Interviewer: The target is a lipocalin-like domain-containing protein from Flavobacteriaceae.

Target sequence: MKKLLCALVCGLLLVSCSSDDDNTTKTLDEKIAEDSWYFQRHGETCSNDFDLQEGGLFELRFLPDNTLEFTDPGYLTSSSYMLNGEELTVTTVYTLPSGSTREFVGNYVYSAETDSFTGNNTFTAYDNTEVLWTCQGTASIFGKQ

Starting minibinder sequence: MKYKERLYQELKEFVLAFFEAFAEEYGGNATEEELRELFEDVRFEAGFLFPPFSSEEIREVFEEVVKEFLEKRQ

The predicted pose of the binder on its target:
């Protein structure tokens, strides 16, 4: 008697589990891949007695190969991101006409309340292997609308 | 001061490359008016890549490169 009831319940649960997977909310991985996002730096403190003010609004897209697409600025030579749960790491490298480089590294956390990633970043200029300057600050990556 | 001078030369090269890319897209020519219309795009990108420069400093470099670019084409 108890064995029959157990088998019936297990059968019903299996059917229910199959149905529910088709209608779940998107994962964050799926969400970031669907549309472009806005990126904005909120000011930085830099070496050599200068500071960056509030930055302009840039559009970026998270690509399936774990690279980033920026419409601006130009000279992007390398990009990558890693999303681990709600923690996002972004690295971009720019190679200027002079041959010097810029490296941006951001570490952000997603908030569903604001539909945005926020956190801290560094922006470093190199001449070959020599650090010319570095900036530290904050930025946001937020959804359209 | 050597640091700022080096960065100034990099900004000049950046602006020049922007002008050369624009001119190449339009048959190798650009008028003074067409170059000046690029300022907001240049300021936007340079503001990201060249944090030590204010918008006014970027404008000063931009104007210098406009003059140099047009002179070389004569």
């Amino acid at each position: 008697m108890k064995k029959l009831l157990c088998a019936l319940v297990c059968g019903l649960l299996l059917v229910s589990c199959s149905s529910d997977d088709d209608n779940t909310t998107k994962t964050l991985d799926e969400k970031i891949a669907e549309d472009s996002w806005y990126f904005q730096r909120h000011g930085e403190t830099c070496s050599n007695d200068f500071d960056l003010q509030e930055g302009g609004l840039f559009e970026l897209r998270f690509l399936p190969d774990n690279t980033l697409e920026f419409t601006d600025p130009g000279y992007l030579t390398s990009s990558s991101y890693m999303l681990n749960g709600e923690e996002l790491t972004v690295t971009t490298v720019y190679t200027l006409p002079s041959g010097s480089t810029r490296e941006f590294v951001g570490n952000y956390v997603y908030s569903a309340e604001t539909d945005s990633f926020t956190g801290n970043n560094t922006f470093t200029a190199y001449d070959n292997t020599e650090v010319l300057w570095t900036c530290q600050g904050t930025a946001s990556i937020f959804g359209k609308q | 001061m050597k640091y700022k001078e080096r960065l100034y030369q990099e900004l000049k090269e950046f602006v020049l490359a922007f002008f050369e890319a624009f001119a190449e897209e339009y048959g190798g020519n650009a008028t003074e008016e067409e170059l000046r219309e690029l300022f907001e795009d240049v300021r936007f990108e340079a503001g990201f890549l060249f944090p030590p420069f204010s918008s006014e400093e970027i404008r000063e470099v931009f104007e210098e490169v406009v003059k140099e670019f047009l002179e070389k084409r004569q």

Designer: Every structure and binding effect here is a computed prediction, presumably a reasonable guess, and none is measured.

Interviewer: If the binder carried Arg6 to Lys and Glu45 to Met, would it beat the starting design?

Designer: Probably not; it is predicted to fall short. In the first helix, Arg6 forms a salt bridge with the target's Asp127, which the shorter lysine hardly reaches. In the second helix, methionine removes a like charge near the target's Asp72 but gives up a hydrogen bond to the Gly74 backbone. Either mutation could be responsible, and the start remains the running best.

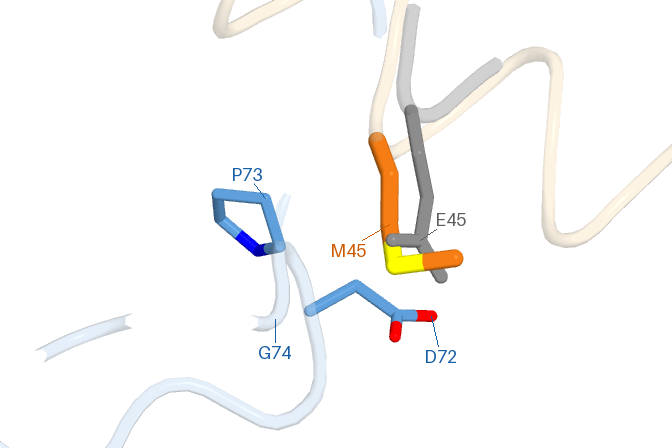
Glu45 to Met beside Asp72, Pro73 and Gly74, with the old side chain gray, the new one orange and target residues blue. The close-ups each come from a single predicted structure, whose polar contacts are dashed; the description keeps to bonds found in a majority of the models.

Interviewer: Tell me what Glu10 to Asp and Phe44 to Trp do to affinity.

Designer: They leave predicted affinity about unchanged, so neither is kept. The shorter Asp10, in the first helix, retains hydrogen bonds to the target's Ser98 and Ser100 and a salt bridge with Arg102. Trp44, in the second, covers the target's Gly56, Leu57 and Phe58 as phenylalanine does.

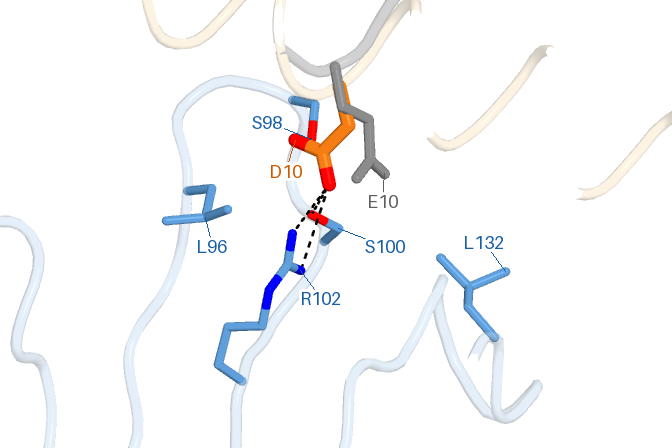
Glu10 to Asp near the target's Ser98, Ser100 and Arg102.

Interviewer: Do Glu10 to Thr and Leu49 to Arg raise, lower or preserve binding?

Designer: They lower predicted binding sharply, leaving no reliable placement for the binder. Threonine cannot supply the charge that pairs with the target's Arg102. Leu49, ending the second helix, lies against the target's Pro73, Tyr94 and Leu96, a greasy patch that plausibly suits arginine poorly.

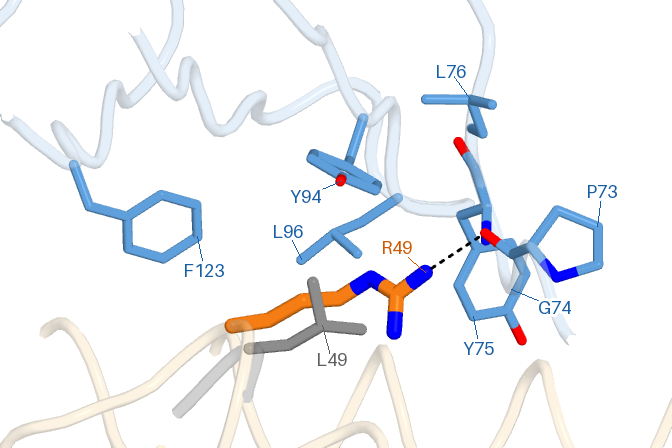
Leu49 to Arg near the target's Pro73, Tyr94 and Leu96.

Interviewer: Are Phe48 to Gln, Phe50 to Tyr and Pro52 to Glu likely to hurt the interaction?

Designer: Yes, they likely hurt it badly, and the binder's position becomes uncertain. Phe48 normally nestles among the target's Phe39, Arg41, Phe58, Pro73, Tyr94 and Phe123. In the following loop, the binder's Phe50 touches the target's Leu96, and Pro52 touches the target's own Phe50. All three mutations add polarity at largely hydrophobic contacts, which may explain the loss.

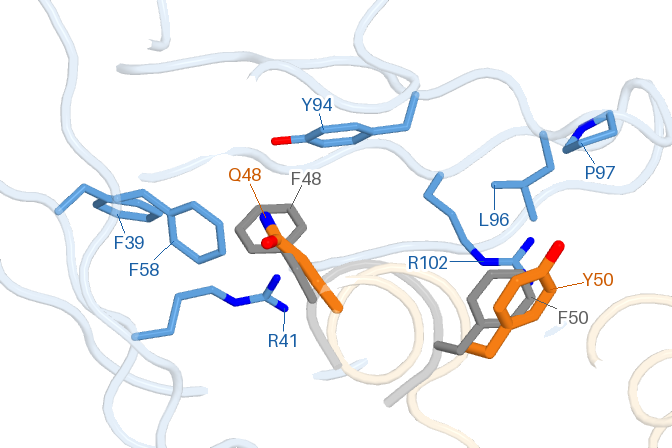
Phe48 to Gln and Phe50 to Tyr near the target's Phe58, Tyr94 and Leu96.

Interviewer: With Ala17 to Glu and Phe48 to Met, would the complex be more or less stable?

Designer: Far less stable, by prediction, with no dependable binding arrangement. Methionine is hydrophobic but lacks a flat ring to set against the target's aromatic strand residues. Glu17 also puts a charge where a small first-helix alanine meets the target's Pro97, so the blame may be shared.

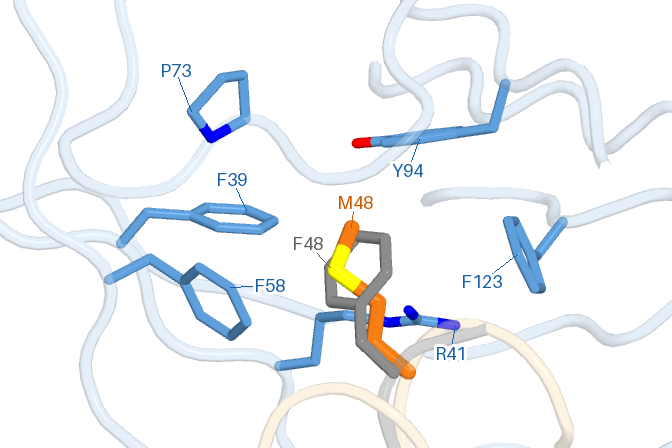
Phe48 to Met among the target's Phe39, Phe58, Tyr94 and Phe123.

Interviewer: What is your best estimate for Arg6 to Pro, Leu7 to His and Glu45 to Arg?

Designer: They roughly preserve binding, by this estimate, and are not kept. Pro6 abandons the salt bridge to the target's Asp127, while its neighbor His7 settles against the target's Leu132 and Trp133. Arg45 replaces a like charge near the target's Asp72 with a hydrogen bond to that residue's backbone. Gains and losses may cancel.

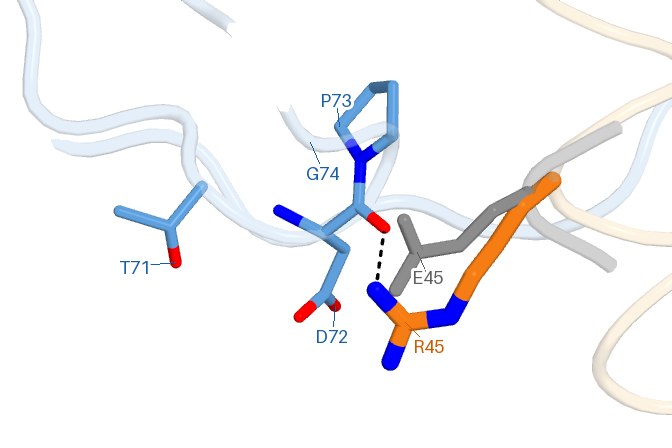
Glu45 to Arg beside the target's Asp72 and Pro73.

Interviewer: Would a mutant with Glu45 to Thr and Phe48 to Leu beat the running best?

Designer: Probably not; it is predicted to bind less well, and its placement is unreliable. Leucine may fill the target's aromatic pocket less fully than phenylalanine, and the short threonine may not reach the target's Gly74 backbone.

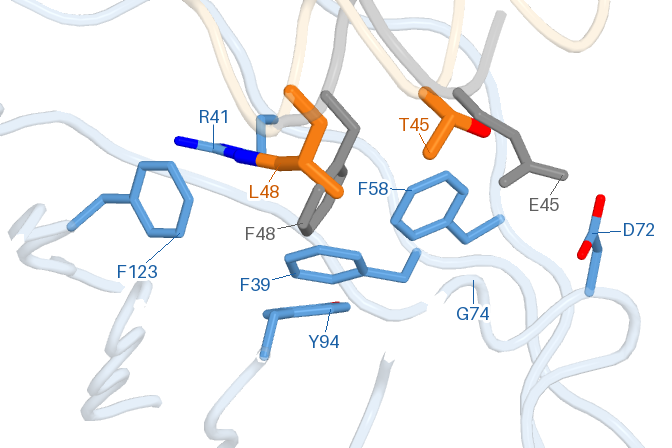
Phe48 to Leu and Glu45 to Thr near the target's Phe58, Gly74 and Tyr94.

Interviewer: What do Tyr3 to Lys, Arg6 to Ile and Phe44 to Lys do to affinity?

Designer: Predicted affinity stays about level, so the start still stands. Near the binder's N terminus, Tyr3 rests on the target's Asn48, Phe50, Leu132 and Trp133, whereas lysine only grazes that area. Ile6 has no lasting contact. Lys44, however, gains a salt bridge with the target's Asp72 and a hydrogen bond to the Leu57 backbone, possibly offsetting those losses.

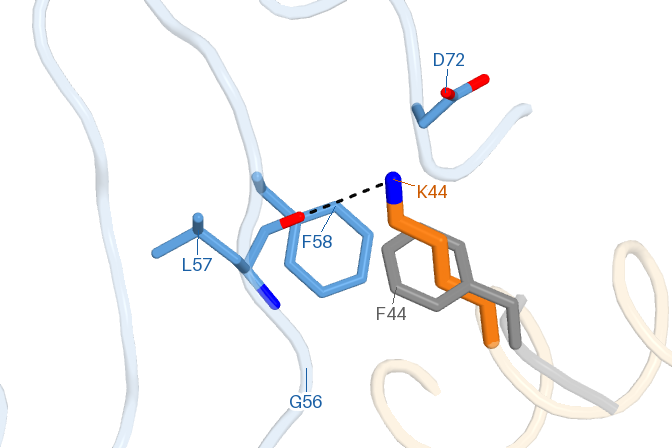
Phe44 to Lys beside the target's Leu57, Phe58 and Asp72.

Interviewer: Do Gly47 to Ser and Leu49 to Phe raise, lower or preserve binding?

Designer: They raise predicted binding greatly, and this mutant becomes the running best. Phe49 keeps leucine's contacts with the target's Pro73, Tyr94 and Leu96 and its backbone hydrogen bond to Arg102, and now leans on Arg102 too. The broader ring plausibly fills that patch better. Ser47 only brushes the target's Leu52, but could help by stiffening the second helix.

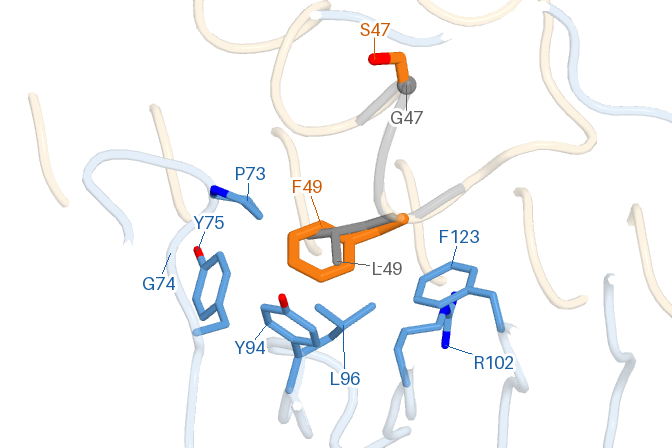
Leu49 to Phe and Gly47 to Ser near the target's Pro73, Tyr94, Leu96 and Arg102.

Interviewer: Are Glu10 to Tyr and Ser47 to Tyr likely to hurt?

Designer: No, the interaction probably stays about the same, and neither is adopted. Tyr10 loses the salt bridge with the target's Arg102, but lies along Ser98 and Ser100 and hydrogen bonds to Asp127, so an acid appears replaceable here. Tyr47 finds no consistent partner.

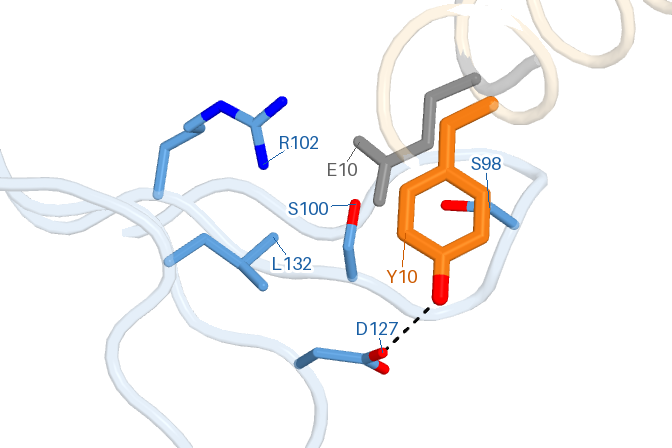
Glu10 to Tyr near the target's Ser98, Ser100, Arg102 and Asp127.

Interviewer: Would Glu10 to His and Glu13 to Tyr make the complex more or less stable?

Designer: Much less stable, the prediction says. His10 loses the hydrogen bond to the target's Ser100 and the salt bridge with Arg102, with little in return. A turn along the helix, Tyr13 adds contact with the target's Pro97, but the binder's Glu45 loses its hold on the target's Pro73 and Gly74. Unreplaced polar contacts may be the cost.

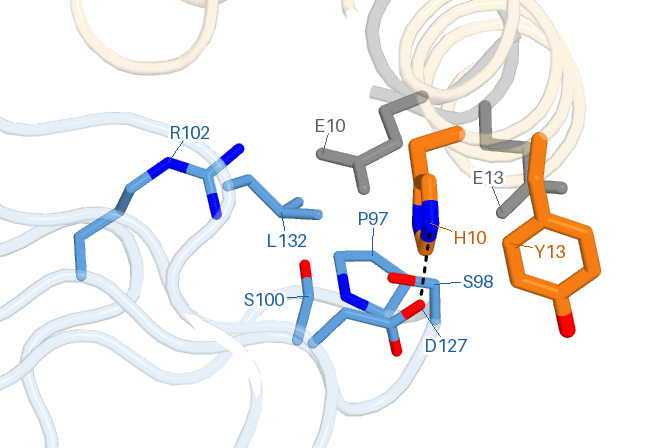
Glu10 to His and Glu13 to Tyr near the target's Pro97, Ser98, Ser100 and Arg102.

Interviewer: How do you estimate Phe49 to Tyr with Pro52 to Glu?

Designer: They weaken binding greatly, by this estimate. Tyr49 hydrogen bonds to the target's Tyr75 backbone and Glu52 to the target's Trp133. Yet Tyr49 no longer rests on the target's Pro73 or Arg102, and the binder's Glu45 leaves Pro73 and Gly74. The new bonds may not repay disturbed packing and polar groups in greasy surroundings.

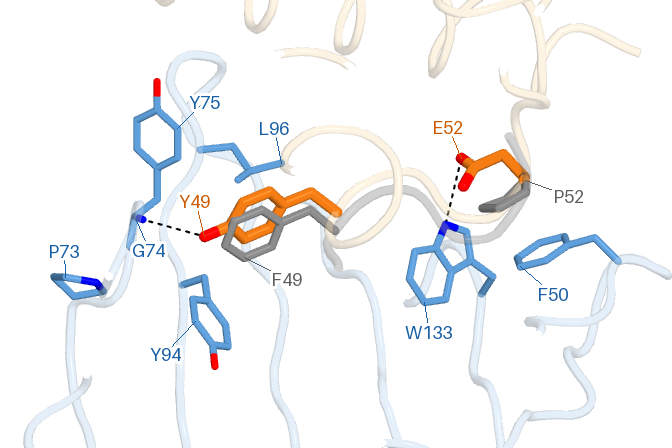
Phe49 to Tyr and Pro52 to Glu near the target's Phe50, Tyr75, Tyr94 and Trp133.

Interviewer: Would Pro52 to Leu with Ser55 to Asn beat the running best?

Designer: Most likely, yes, and both are carried forward. The binder's Leu52 meets the target's Phe50 as proline does, perhaps with a better hydrophobic fit. Asn55, in the third helix, stays clear of the target. Elsewhere, the binder's Tyr3 gains a hydrogen bond to the target's Glu130, so the benefit may be indirect.

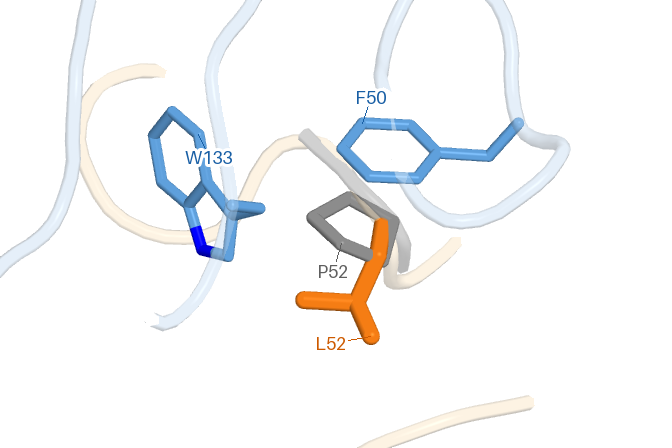
Pro52 to Leu near the target's Phe50 and Trp133.

Interviewer: Tell me what Glu10 to Tyr and Phe48 to Leu do to affinity.

Designer: They lower predicted affinity steeply, and the binder has no convincing placement. Tyr10 is tolerated in an earlier mutant, so suspicion falls on losing the ring that sits against the target's Phe58, Tyr94 and Phe123.

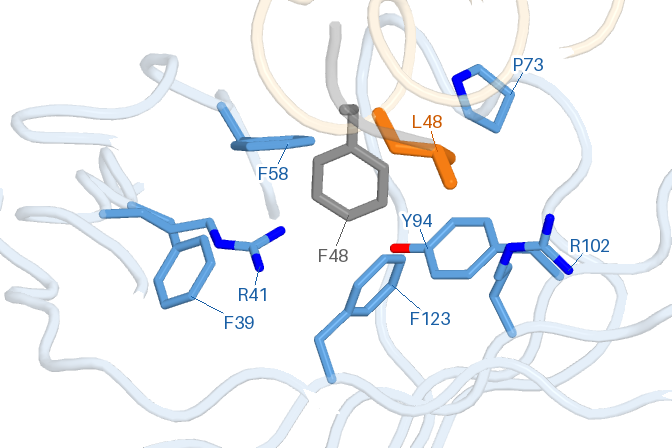
Phe48 to Leu among the target's Phe58, Pro73, Tyr94 and Phe123.

Interviewer: Do Glu10 to Asp, Glu13 to Ile and Phe44 to Lys raise, lower or preserve binding?

Designer: They raise predicted binding, giving a new running best. Asp10 hydrogen bonds to the target's Ser98 and Ser100 and pairs with Arg102. Ile13 extends a hydrophobic surface onto the target's Pro97, and Lys44 again engages the target's Asp72 and Leu57 backbone. Asp10 and Lys44 each appear in an earlier neutral mutant, but with other partners, so Ile13 cannot claim sole credit.

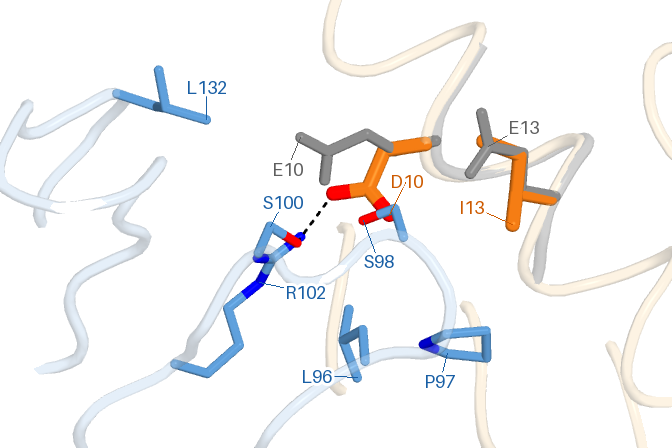
Glu10 to Asp and Glu13 to Ile near the target's Pro97, Ser98, Ser100 and Arg102.

Interviewer: Are Tyr3 to Lys and Phe18 to Leu likely to hurt?

Designer: Yes, they likely do. Tyr3 now hydrogen bonds to the target's Glu130 and rests on Leu132, and lysine scarcely touches either. Leu18, in the first helix, gains contact with the target's Tyr75, apparently too little to compensate, though it could carry its own cost within the binder.

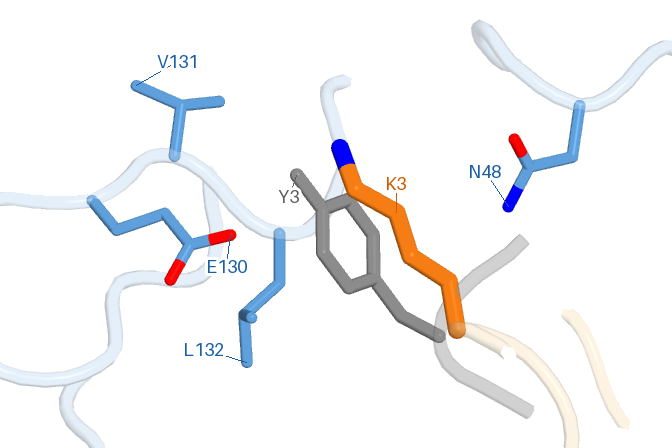
Tyr3 to Lys near the target's Glu130, Val131 and Leu132.

Interviewer: Would Ala23 to Asn and Arg73 to Gln make the complex more or less stable?

Designer: About equally stable, as modelled, so neither is kept. These positions, in the first and third helices, have no sustained contact with the target before or after.

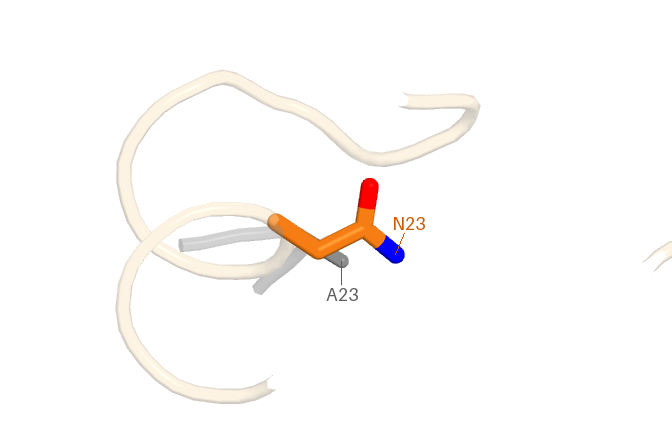
Ala23 to Asn, with no target residue close enough to be drawn.

Interviewer: What is your estimate for Leu7 to Arg and Ala21 to Glu?

Designer: They weaken binding, by this estimate. Leu7 lies against the target's Leu132 and Trp133, while arginine keeps only Trp133, and the binder's Tyr3 lets go of the target's Glu130. A charge may suit this hydrophobic spot poorly. Glu21, further along the first helix, stays off the target, though an indirect effect is possible.

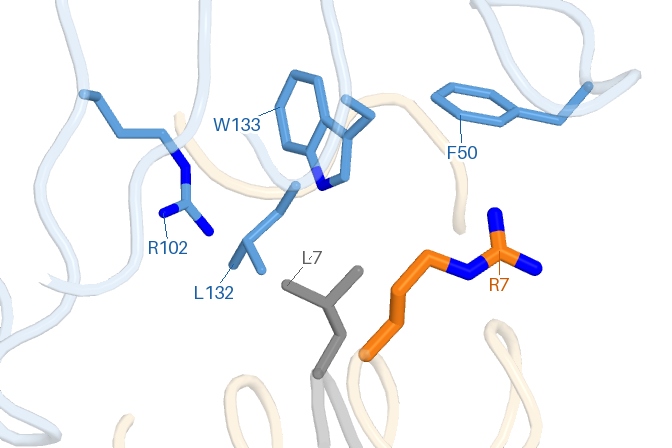
Leu7 to Arg near the target's Leu132 and Trp133.

Interviewer: Would Tyr3 to Lys, Phe14 to Leu and Ala21 to Glu beat the running best?

Designer: Probably not; the mutant is predicted to fall short. Lys3 hydrogen bonds to the target's Val131 backbone and touches Leu132, but loses Glu130. Leu14, in the first helix, keeps the target's Tyr75 and adds Pro97, while Glu21 again touches nothing. The contacts don't single out a cause.

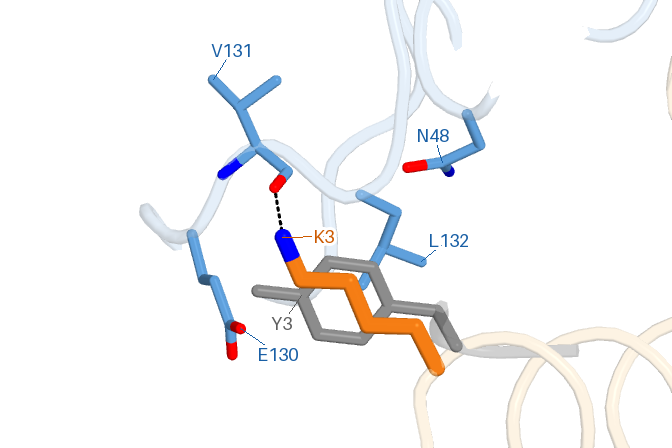
Tyr3 to Lys near the target's Glu130, Val131 and Leu132.

Interviewer: Which design is best overall?

Designer: The one combining Glu10 to Asp, Glu13 to Ile, Phe44 to Lys, Gly47 to Ser, Leu49 to Phe, Pro52 to Leu and Ser55 to Asn. It is predicted to bind far better than the start, with a confidently modelled interface.

Final sequence: MKYKERLYQDLKIFVLAFFEAFAEEYGGNATEEELRELFEDVRKEASFFFPLFSNEEIREVFEEVVKEFLEKRQ

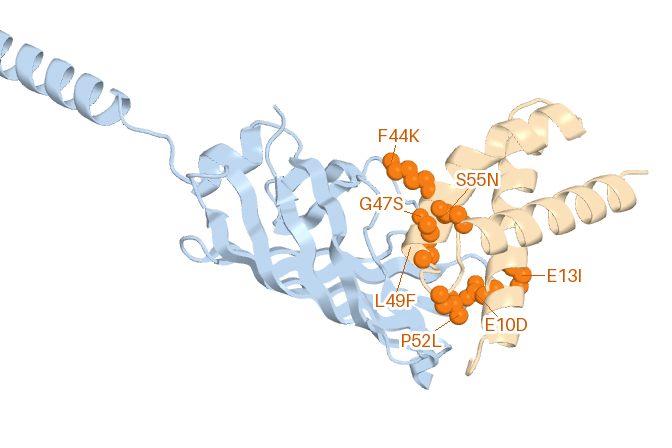
The final complex, with the target pale blue, the binder pale orange and side chains that differ from the start as orange spheres.

Interviewer: What does this target want from a binder?

Designer: The predictions favor phenylalanines at binder positions 48 and 49, the first against the target's Phe58, Tyr94 and Phe123, the second against Pro73, Tyr94, Leu96 and Arg102. Around them, they favor hydrophobic side chains: Leu52 on the target's Phe50, Leu7 on its Leu132 and Trp133, and Ile13 with a small Ala17 on its Pro97.

On the polar side, they favor Asp10 facing the target's Ser98, Ser100 and Arg102, Lys44 facing its Asp72, and Tyr3 reaching its Glu130. Position 6 appears more forgiving.

They argue against replacing Phe48, even with another hydrophobic residue, and against arginine or tyrosine at 49, glutamate at 52, or giving up the polar contacts at 10 with nothing in their place. Since every mutant combines mutations, these preferences remain inferences.